Reading a nanobody interface on a DUF5615 domain, one change at a time

The target is a DUF5615 domain-containing protein from the Terrabacteria group, and the binder is a nanobody of 122 residues. Both structures and outcomes here are computed: the verdicts on binding reflect how good an interface is predicted to look, and no experiment stands behind them.

Target sequence: MKLLLDEMWPPDIAVQLRRHGHDVDAVAARADFRTQPDPVVWAVAQHEARVIVTENVPDFRQMALEYQSQGRVHAGLIFTNNRRHPRHDRRTAGRLVTALLALLASTAVMTGREHWLD

Starting nanobody: QVQLQESGGGLVQPGGSLTLSCAASGYTSNILQMGWFRQAPGKENEGVAAIILDIGYTTYADSVKGRFTISRDNAKDTVYLRMNSLKPEDTAIYYCASALRLTTRAGDYDYWGQGTQVTVSS

Structure prediction before any mutation:
Amino acid sequence: MKLLLDEMWPPDIAVQLRRHGHDVDAVAARADFRTQPDPVVWAVAQHEARVIVTENVPDFRQMALEYQSQGRVHAGLIFTNNRRHPRHDRRTAGRLVTALLALLASTAVMTGREHWLD
Amino acid sequence: QVQLQESGGGLVQPGGSLTLSCAASGYTSNILQMGWFRQAPGKENEGVAAIILDIGYTTYADSVKGRFTISRDNAKDTVYLRMNSLKPEDTAIYYCASALRLTTRAGDYDYWGQGTQVTVSS
């Protein structure tokens, strides 16, 4: 499972996950598509077979539905909730790293699926 | 591993139209985007238009916006540049290029065609 953290997440989360040997990228760390609209982030994620980690449920769910309407299978979505995991709290980054590491260590298949990260 | 072949260039009068084609062959499943670049005599290479193949997302240079349209036919691994309202300033060699990653820079495109000449007579 390969991940792409959307632009809302600090790139340090991706750094920590990579230190544990996982293939994780962050929109915020890639100058080539920083400030790109969500459809571009979506297309890059599918091209690289990366599961998107995002708080933006409506926009990414709609793009996944459009993909499926074309008979295509997306790489997967991991949704987070800012009300339970506020981005400005330093402990949130550590909790997200821990939760993502547990998911990455599992045999879970995200292809075509949505998963809520708690 | 990717080969690009342009076609459709030629001589046209000002105000005329041309459509360029670029057929990709080889390991085309790795291509994220394709674009058109042009080089006029004595000038630097400039980006004209680009398209993200998967979703059809397009970008254009300001000098061609509203006159040129990039499109793709993914079943044929082909992109097109429809050029309307052509001006003498559009005279250049037009190159098709493909990129494995998102980019706006010519130097980051991975594979290039041989080019096709477009000449707009004054």
């Amino acid at each position: 499972m390969k991940l792409l953290l959307d632009e809302m997440w600090p790139p340090d989360i991706a750094v920590q996950l990579r230190r544990h040997g996982h293939d994780v990228d962050a929109v915020a760390a890639r100058a080539d598509f920083r400030t790109q609209p969500d459809p571009v982030v979506w297309a890059v994620a599918q091209h690289e077979a990366r599961v998107i980690v995002t708080e933006n449920v409506p926009d990414f769910r709609q793009m996944a539905l459009e993909y499926q309407s074309q008979g295509r299978v997306h790489a997967g979505l991991i949704f987070t909730n800012n009300r339970r995991h506020p981005r400005h709290d330093r402990r949130t980054a550590g909790r997200l790293v821990t939760a993502l590491l547990a998911l990455l260590a599992s045999t879970a298949v995200m292809t075509g699926r949505e998963h809520w990260l708690d | 591993q990717v080969q690009l072949q342009e076609s459709g260039g030629g001589l046209v009068q000002p105000g005329g139209s041309l459509t360029l084609s670029c057929a990709a062959s080889g390991y085309t499943s790795n291509i994220l985007q394709m674009g058109w670049f042009r080089q006029a005599p004595g000038k630097e290479n400039e980006g004209v238009a680009a398209i993200i193949l998967d979703i059809g997302y397009t970008t254009y240079a300001d000098s061609v916006k509203g006159r040129f349209t990039i499109s793709r036919d993914n079943a044929k691994d082909t992109v097109y540049l429809r050029m309307n309202s052509l001006k003498p300033e559009d005279t250049a060699i037009y190159y098709c290029a493909s990129a494995l990653r998102l980019t706006t820079r010519a130097g980051d495109y991975d594979y290039w065609g041989q080019g096709t000449q477009v000449t707009v007579s004054s």

Residues are numbered sequentially along each chain, not by an antibody numbering scheme. The starting nanobody sat on a largely helical face of the target, with all three of its CDR loops taking part. In CDR1, the backbone of N30 hydrogen-bonded to target H47, and L32 rested against the same histidine. In CDR2, I52 lay on target V40, I55 on P39 and A43, and Y57 on P37 and V40, while D54 formed a salt bridge and a backbone hydrogen bond with R72 and a hydrogen bond with Y67. In CDR3, the backbone of L100 hydrogen-bonded to H47, R101 paired with D32 but had the like charge of R30 nearby, and L102 nestled among F33, Q36, V40 and V44. The site therefore mixes a greasy centre with charged residues around it. In each round, mutations were made on the best design so far, called the reference, and kept only if the prediction improved.

Round 1 combined L32F+M34V, both in CDR1. The old L32 touched target H47, while M34 had no steady contact with the target. The pair was predicted to be advantageous, so both mutations were carried forward. F32 now reached A43 and V44 as well as H47, and V34 still touched nothing on the target. Phenylalanine's larger, aromatic side chain probably covers more of this nonpolar surface, though the pair was not separated here.

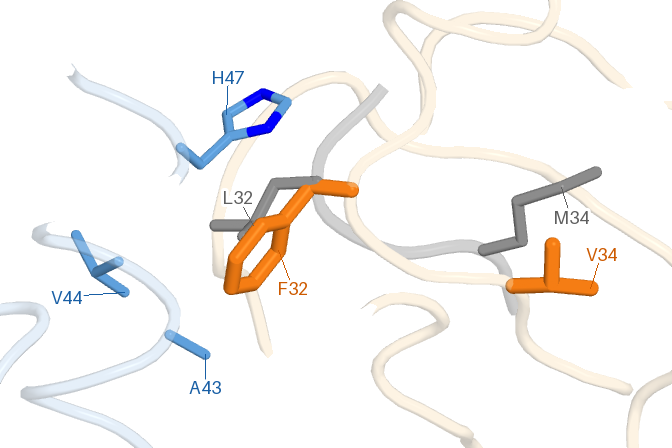
Close-up of L32F+M34V, with the old side chains in gray, the new ones in orange and target residues A43, V44 and H47 in blue. Throughout, dashed lines are the polar contacts of just the one model drawn; only those that persist from model to model count as bonds in the text.

Round 2 tried F32V+L100N. In the reference, F32 in CDR1 lay against target A43, V44 and H47, and L100 in CDR3 used its backbone to hydrogen-bond with H47. The double mutation was expected to reduce affinity greatly, and the reference stood. Neither new residue could be placed reliably, so there are no new contacts to read. Valine is smaller than phenylalanine and may leave the A43 and V44 surface poorly covered, but L100N could share the blame.

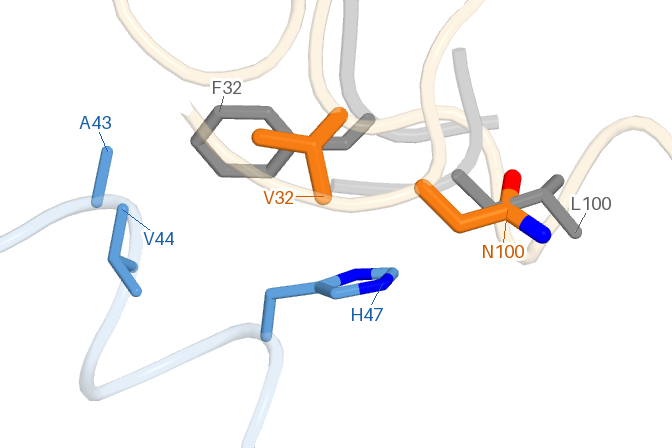
Close-up of F32V+L100N, with target residues A43, V44 and H47.

Round 3 paired N30S in CDR1 with D54M in CDR2. N30 made only slight contact with target H47 in the current reference. D54 was busier, with a salt bridge and a backbone hydrogen bond to R72 and a hydrogen bond to Y67. Predicted affinity was higher, and both mutations joined the reference. The backbone of S30 hydrogen-bonded to H47, M54 lay against A43, Q46 and H47, and the unchanged I55 gained contact with V40. The charged pairing with R72 was gone; a plausible reading is that methionine's long, nonpolar side chain made up for it by covering more surface.

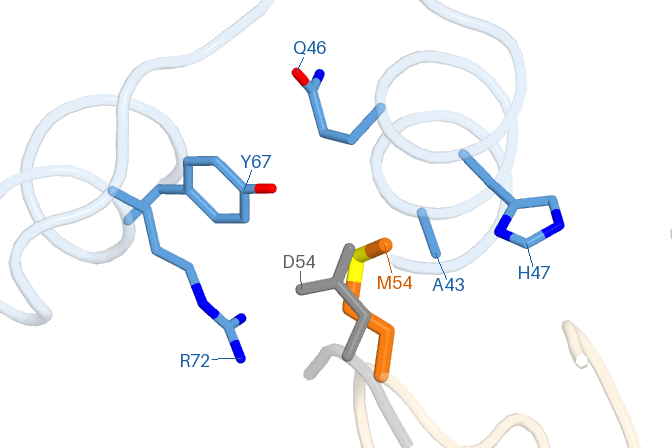
Close-up of D54M, with target residues A43, Q46, H47, Y67 and R72.

Round 4 made a single mutation, F32L, which put the original CDR1 residue back while keeping V34. F32 was in contact with target A43, V44 and H47. The change was predicted to be severely damaging and was dropped. The model gave no dependable placement for L32. Since nothing else changed, the loss belongs to this position, and it suggests that the flat aromatic ring does something here that a smaller, branched nonpolar side chain does not.

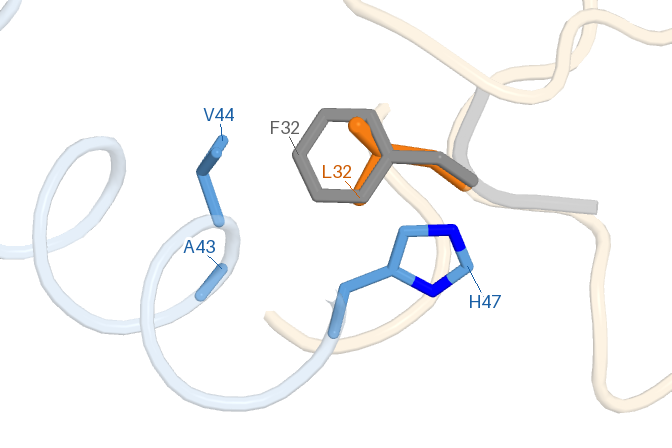
Close-up of F32L, with target residues A43, V44 and H47.

Round 5 was also a single mutation, L102K in CDR3. L102 sat against F33, V40 and V44 of the target. Predicted affinity was lower, by a plain margin, and leucine stayed. K102 still touched V40 and now met Q36, but the contacts with F33 and V44 were lost. A positive charge is probably a poor match for so nonpolar a pocket.

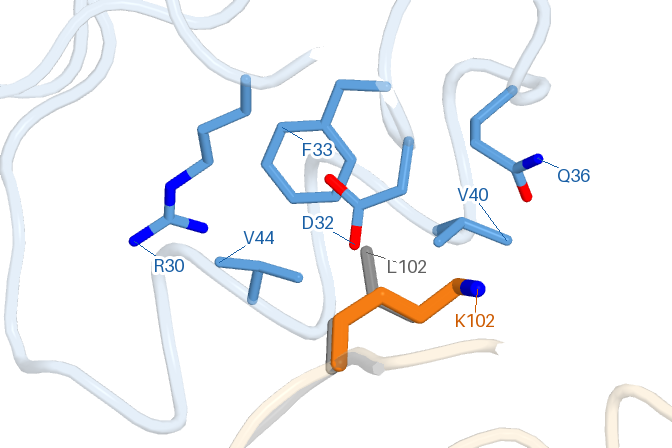
Close-up of L102K, with target residues R30, D32, F33, Q36, V40 and V44.

Round 6 joined F32H in CDR1 to R101Y in CDR3. F32 covered target A43, V44 and H47; R101 formed a salt bridge with E48, with the like-charged R30 close by. The combination was expected to reduce affinity greatly, so the reference did not move. Neither new side chain had a trustworthy position. Histidine is more polar than phenylalanine, and tyrosine cannot replace arginine's charge, so either mutation could have contributed.

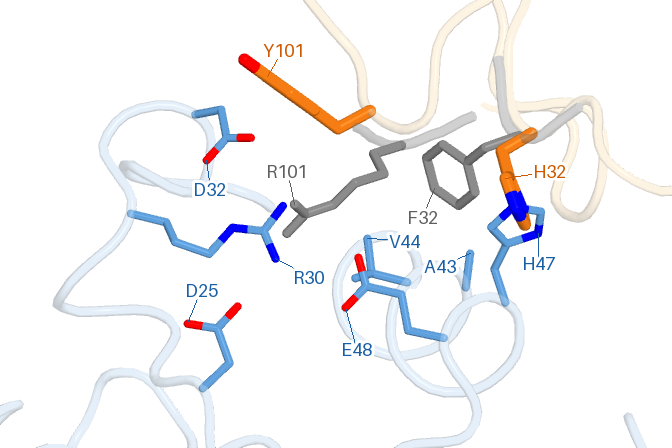
Close-up of F32H+R101Y laid onto the earlier design's pose, with target residues D25, R30, D32, A43, V44, H47 and E48.

Round 7 tested R101Y again, this time with I52E in CDR2. I52 lay on target V40, and R101 held its salt bridge with E48. The pair was predicted to be strongly damaging and was not kept. Again, the model could not settle either residue. Glutamate would bring a negative charge to the nonpolar V40, while tyrosine gives up the charge that paired with E48; the round cannot say which mattered more.

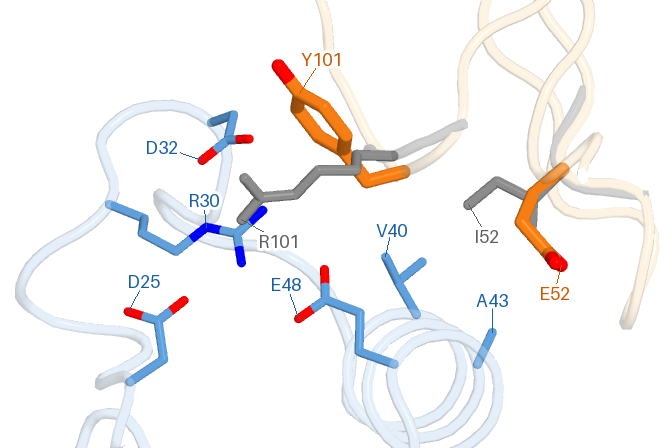
Close-up of I52E+R101Y laid onto the earlier design's pose, with target residues D25, R30, D32, V40, A43 and E48.

Round 8 combined F32L in CDR1 with I55V in CDR2. F32 touched target A43, V44 and H47, and I55 touched P39, V40 and A43. Predicted affinity was much lower, and both were discarded. Neither replacement was positioned with confidence. F32L had already looked just as harmful alone in round 4, so it is enough to account for this result, and the effect of I55V remains unknown.

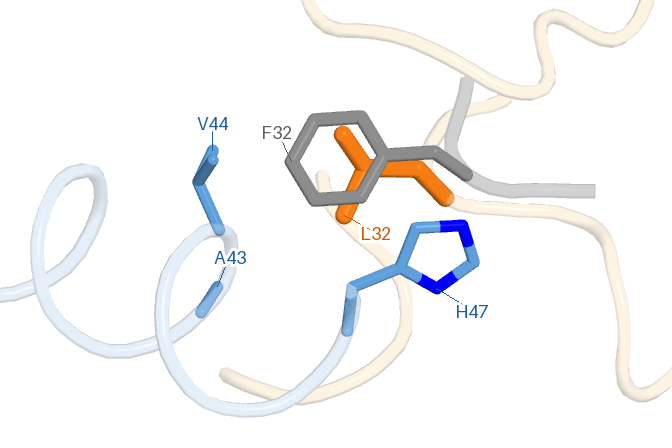
Close-up of F32L, with target residues A43, V44 and H47.

Round 9 changed one residue, D108G, late in CDR3. D108 had no steady contact with the target. The mutation was predicted to be advantageous and became part of the reference. G108 touched nothing either, yet its neighbours did more: R101 added a salt bridge with target D25, and T104 hydrogen-bonded to D32 through both its backbone and its side chain. The benefit looks indirect. Glycine is the most flexible residue, which may have let the loop settle differently, but the contacts do not prove it.

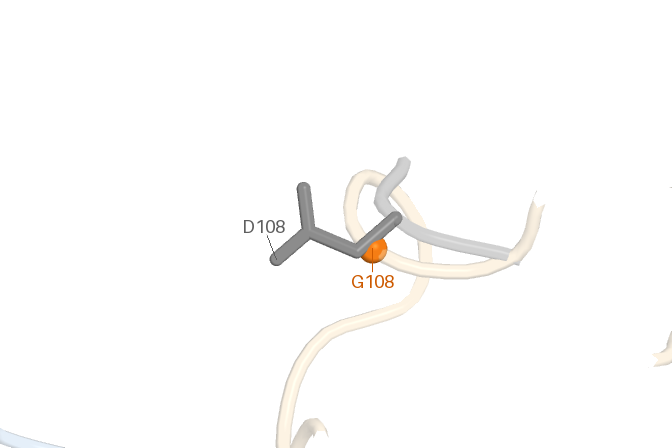
Close-up of D108G, where no target residue lies close enough to be drawn.

Round 10 returned to L102 with a single mutation, L102P. The leucine was in contact with target F33, V40 and V44. The change was expected to reduce affinity greatly, and L102 was retained. P102 kept only V44. Elsewhere, I55 lost V40, and T104 lost both hydrogen bonds to D32. Proline is rigid and restricts the backbone, so it probably disturbed the loop as well as shrinking the nonpolar contact.

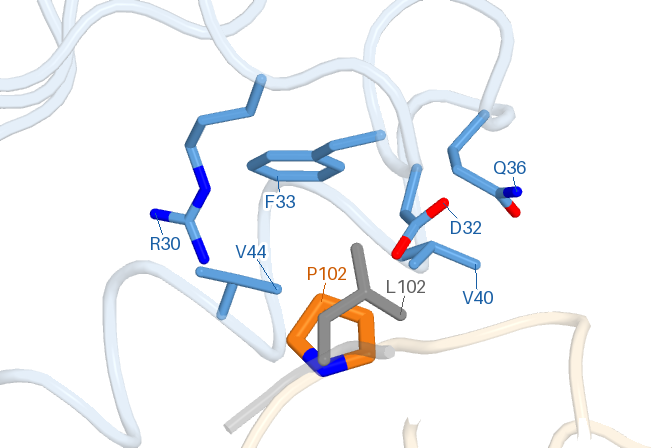
Close-up of L102P, with target residues R30, D32, F33, Q36, V40 and V44.

Round 11 set F32W in CDR1 beside Y57I in CDR2. F32 met target A43, V44 and H47, while Y57 lay on P37 and V40. Together they were predicted to be severely damaging, and the reference was unchanged. The model had no firm position for either new side chain. Tryptophan is aromatic but bulkier than phenylalanine and may not fit, while isoleucine lacks tyrosine's ring; the two effects cannot be told apart.

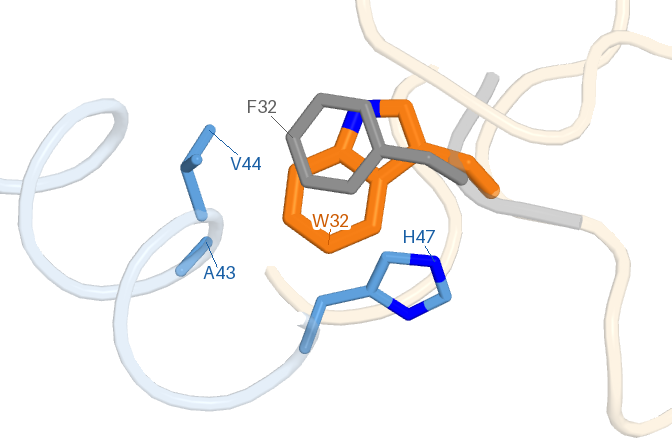
Close-up of F32W, with target residues A43, V44 and H47.

Round 12 put S29F in CDR1 together with I55D in CDR2. S29 made only a glancing contact with target H47, whereas I55 rested on P39, V40 and A43. Predicted affinity dropped sharply, and neither mutation was kept. Both new residues lacked a reliable placement. A negative charge facing three nonpolar side chains is a likely problem, although the bulky F29 cannot be cleared.

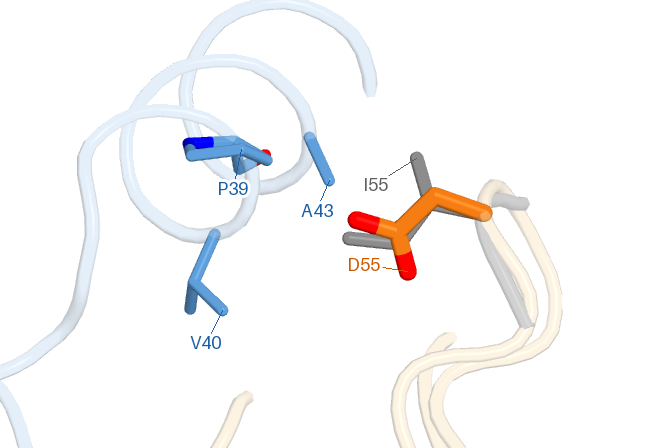
Close-up of I55D laid onto the earlier design's pose, with target residues P39, V40 and A43.

Round 13 swapped two isoleucines for threonines, I31T in CDR1 and I52T in CDR2. I31 just brushed target H47, and I52 lay on V40. The pair was expected to reduce affinity greatly and was rejected. T31 kept its light touch on H47, but T52 had no steady contact at all. Threonine is smaller and more polar than isoleucine, which probably explains the lost hold on V40.

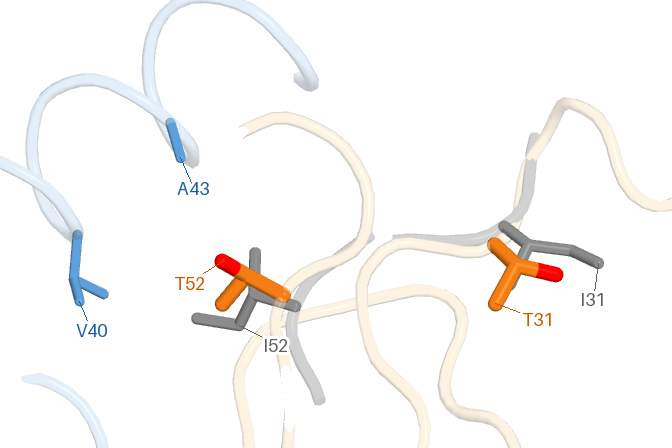
Close-up of I31T+I52T, with target residues V40 and A43.

Round 14 changed two CDR3 residues, L100S+T103H. The backbone of L100 hydrogen-bonded to target H47, and T103 lightly touched D32. Predicted affinity was lower, plainly but not drastically, so the originals remained. S100 kept the backbone hydrogen bond, and H103 kept the slight contact with D32. With the listed contacts unchanged, they offer no explanation for the drop.

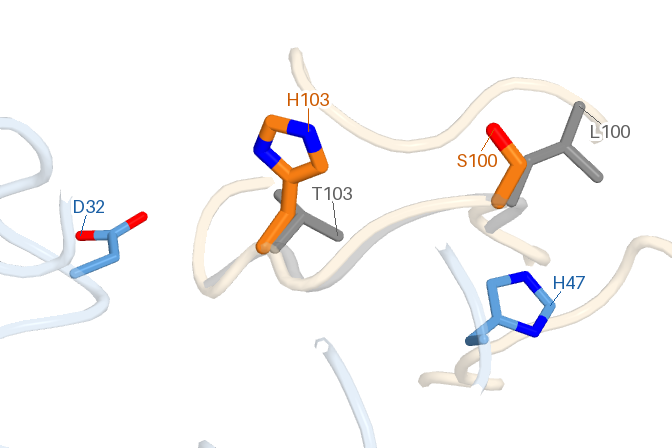
Close-up of L100S+T103H, with target residues D32 and H47.

Round 15 tried F32R in CDR1 with L100F in CDR3. F32 covered target A43, V44 and H47, and L100 contributed its backbone hydrogen bond to H47. The outcome was predicted to be strongly damaging, and the reference held. Neither new residue could be located with confidence. Arginine would set a positive charge against the nonpolar A43 and V44, a reasonable suspect, but L100F was not tested separately.

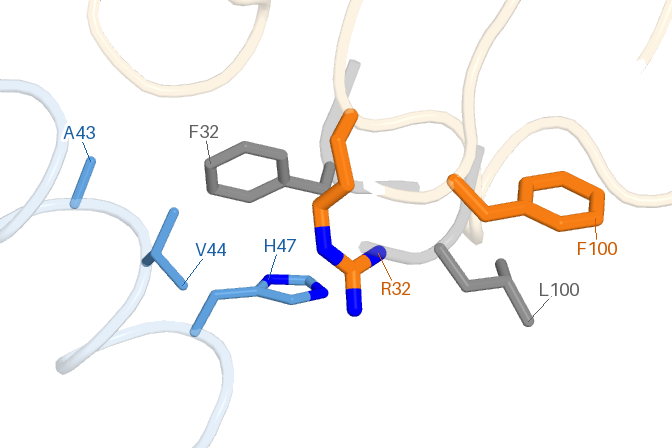
Close-up of F32R+L100F, with target residues A43, V44 and H47.

Round 16 combined M54V in CDR2 with R101Q in CDR3. M54 touched target A43, Q46 and H47; R101 formed salt bridges with D25 and E48, with R30 still nearby. Together they were expected to reduce affinity greatly, and both were set aside. V54 kept A43 and gained a backbone hydrogen bond to R72, but Q101 had no steady contact. L102 picked up Q36, while I55 lost V40 and T104 lost its hydrogen bonds to D32. Glutamine carries no charge, so it cannot form arginine's salt bridges, though the shorter V54 may also have hurt.

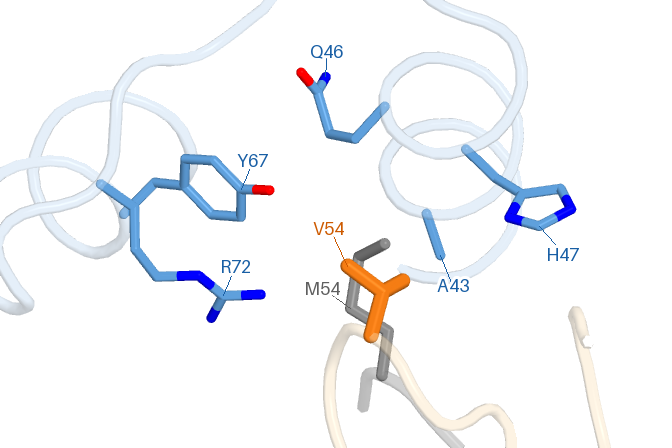
Close-up of M54V, with target residues A43, Q46, H47, Y67 and R72.

Round 17 paired Y57N in CDR2 with T103R in CDR3. Y57 lay on target P37 and V40, and T103 skimmed D32. The pair was predicted to be severely damaging and went no further. N57 only grazed V40, and R103 found no steady partner. L102 gained Q36, but T104 again lost its hydrogen bonds to D32. Asparagine is small and polar, so it probably covers P37 and V40 poorly; how much R103 added is unclear.

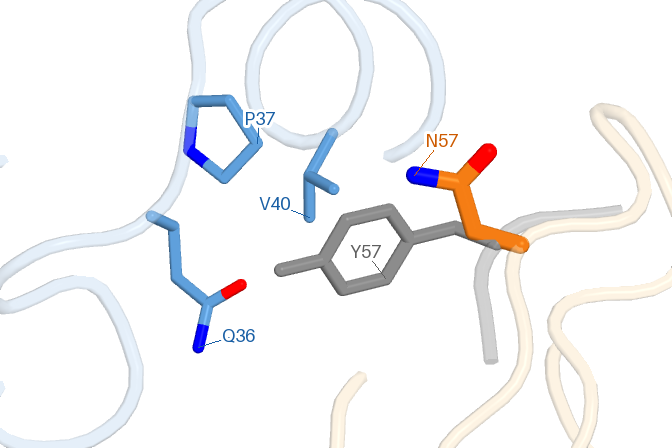
Close-up of Y57N, with target residues Q36, P37 and V40.

Round 18 made one mutation, T103N in CDR3. T103 had only a slight contact with target D32. Predicted affinity was lower by a plain margin, and threonine stayed. N103 touched D32 just as lightly, so the contacts do not account for the loss.

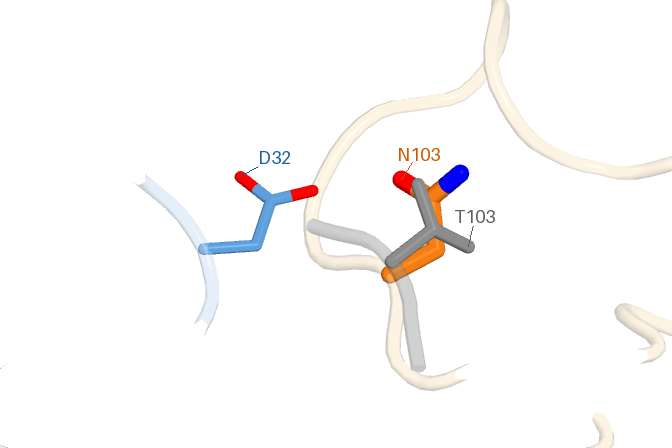
Close-up of T103N, with target residue D32.

That was the last round. The best design was the one reached in round 9, which carries L32F, M34V, N30S, D54M and D108G. Its predicted affinity is far higher than that of the starting nanobody, although the modelled interface earns only moderate confidence.

Final nanobody: QVQLQESGGGLVQPGGSLTLSCAASGYTSSIFQVGWFRQAPGKENEGVAAIILMIGYTTYADSVKGRFTISRDNAKDTVYLRMNSLKPEDTAIYYCASALRLTTRAGGYDYWGQGTQVTVSS

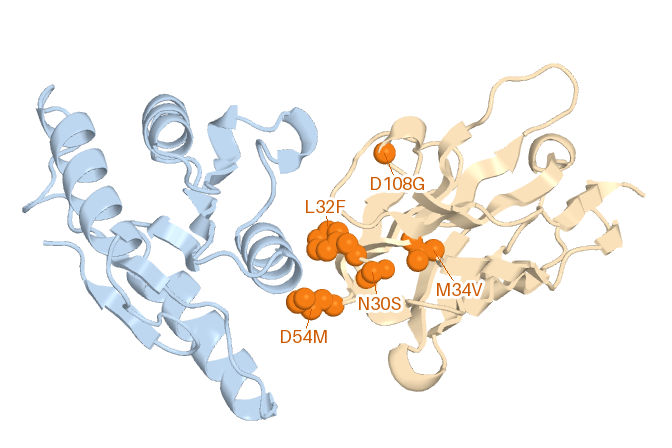
The whole final complex, with the target in pale blue, the binder in pale orange and the side chains that differ from the start shown as orange spheres.

What does this target want from a binder? The predictions favor a nonpolar core over target P37, P39, V40, A43 and V44, with charged and hydrogen-bonding contacts around it. Position 32 is the clearest case: phenylalanine, which meets A43, V44 and H47, was preferred to everything tried. Leucine failed alone; valine, histidine, tryptophan and arginine failed only in company, so their own costs are less certain. Position 102 wants leucine against F33, V40 and V44, since lysine and proline each did worse alone, proline much more so.

In CDR2, the predictions favor isoleucine at 52 and 55 and tyrosine at 57. Charged or more polar replacements there came with large predicted losses, but always beside another mutation, and I55V was never judged separately. Methionine at 54 appeared in a winning pair and valine in a losing one, which hints at a long nonpolar side chain without proving it.

In CDR3, arginine at 101 suits the acidic D25 and E48, despite nearby R30; tyrosine and glutamine, which lack its charge, appeared only in losing pairs. T104 is worth protecting for its hydrogen bonds to D32, which vanished in several of the poorest variants. Threonine at 103 is best left alone, as even the modest T103N was predicted to hurt. Serine at 30 and the backbone at 100 both serve H47, but keeping that hydrogen bond did not rescue the L100S pair. Finally, D108G is a reminder that a residue with no contact of its own can still matter, so the loop's shape deserves as much care as the side chains that touch the target.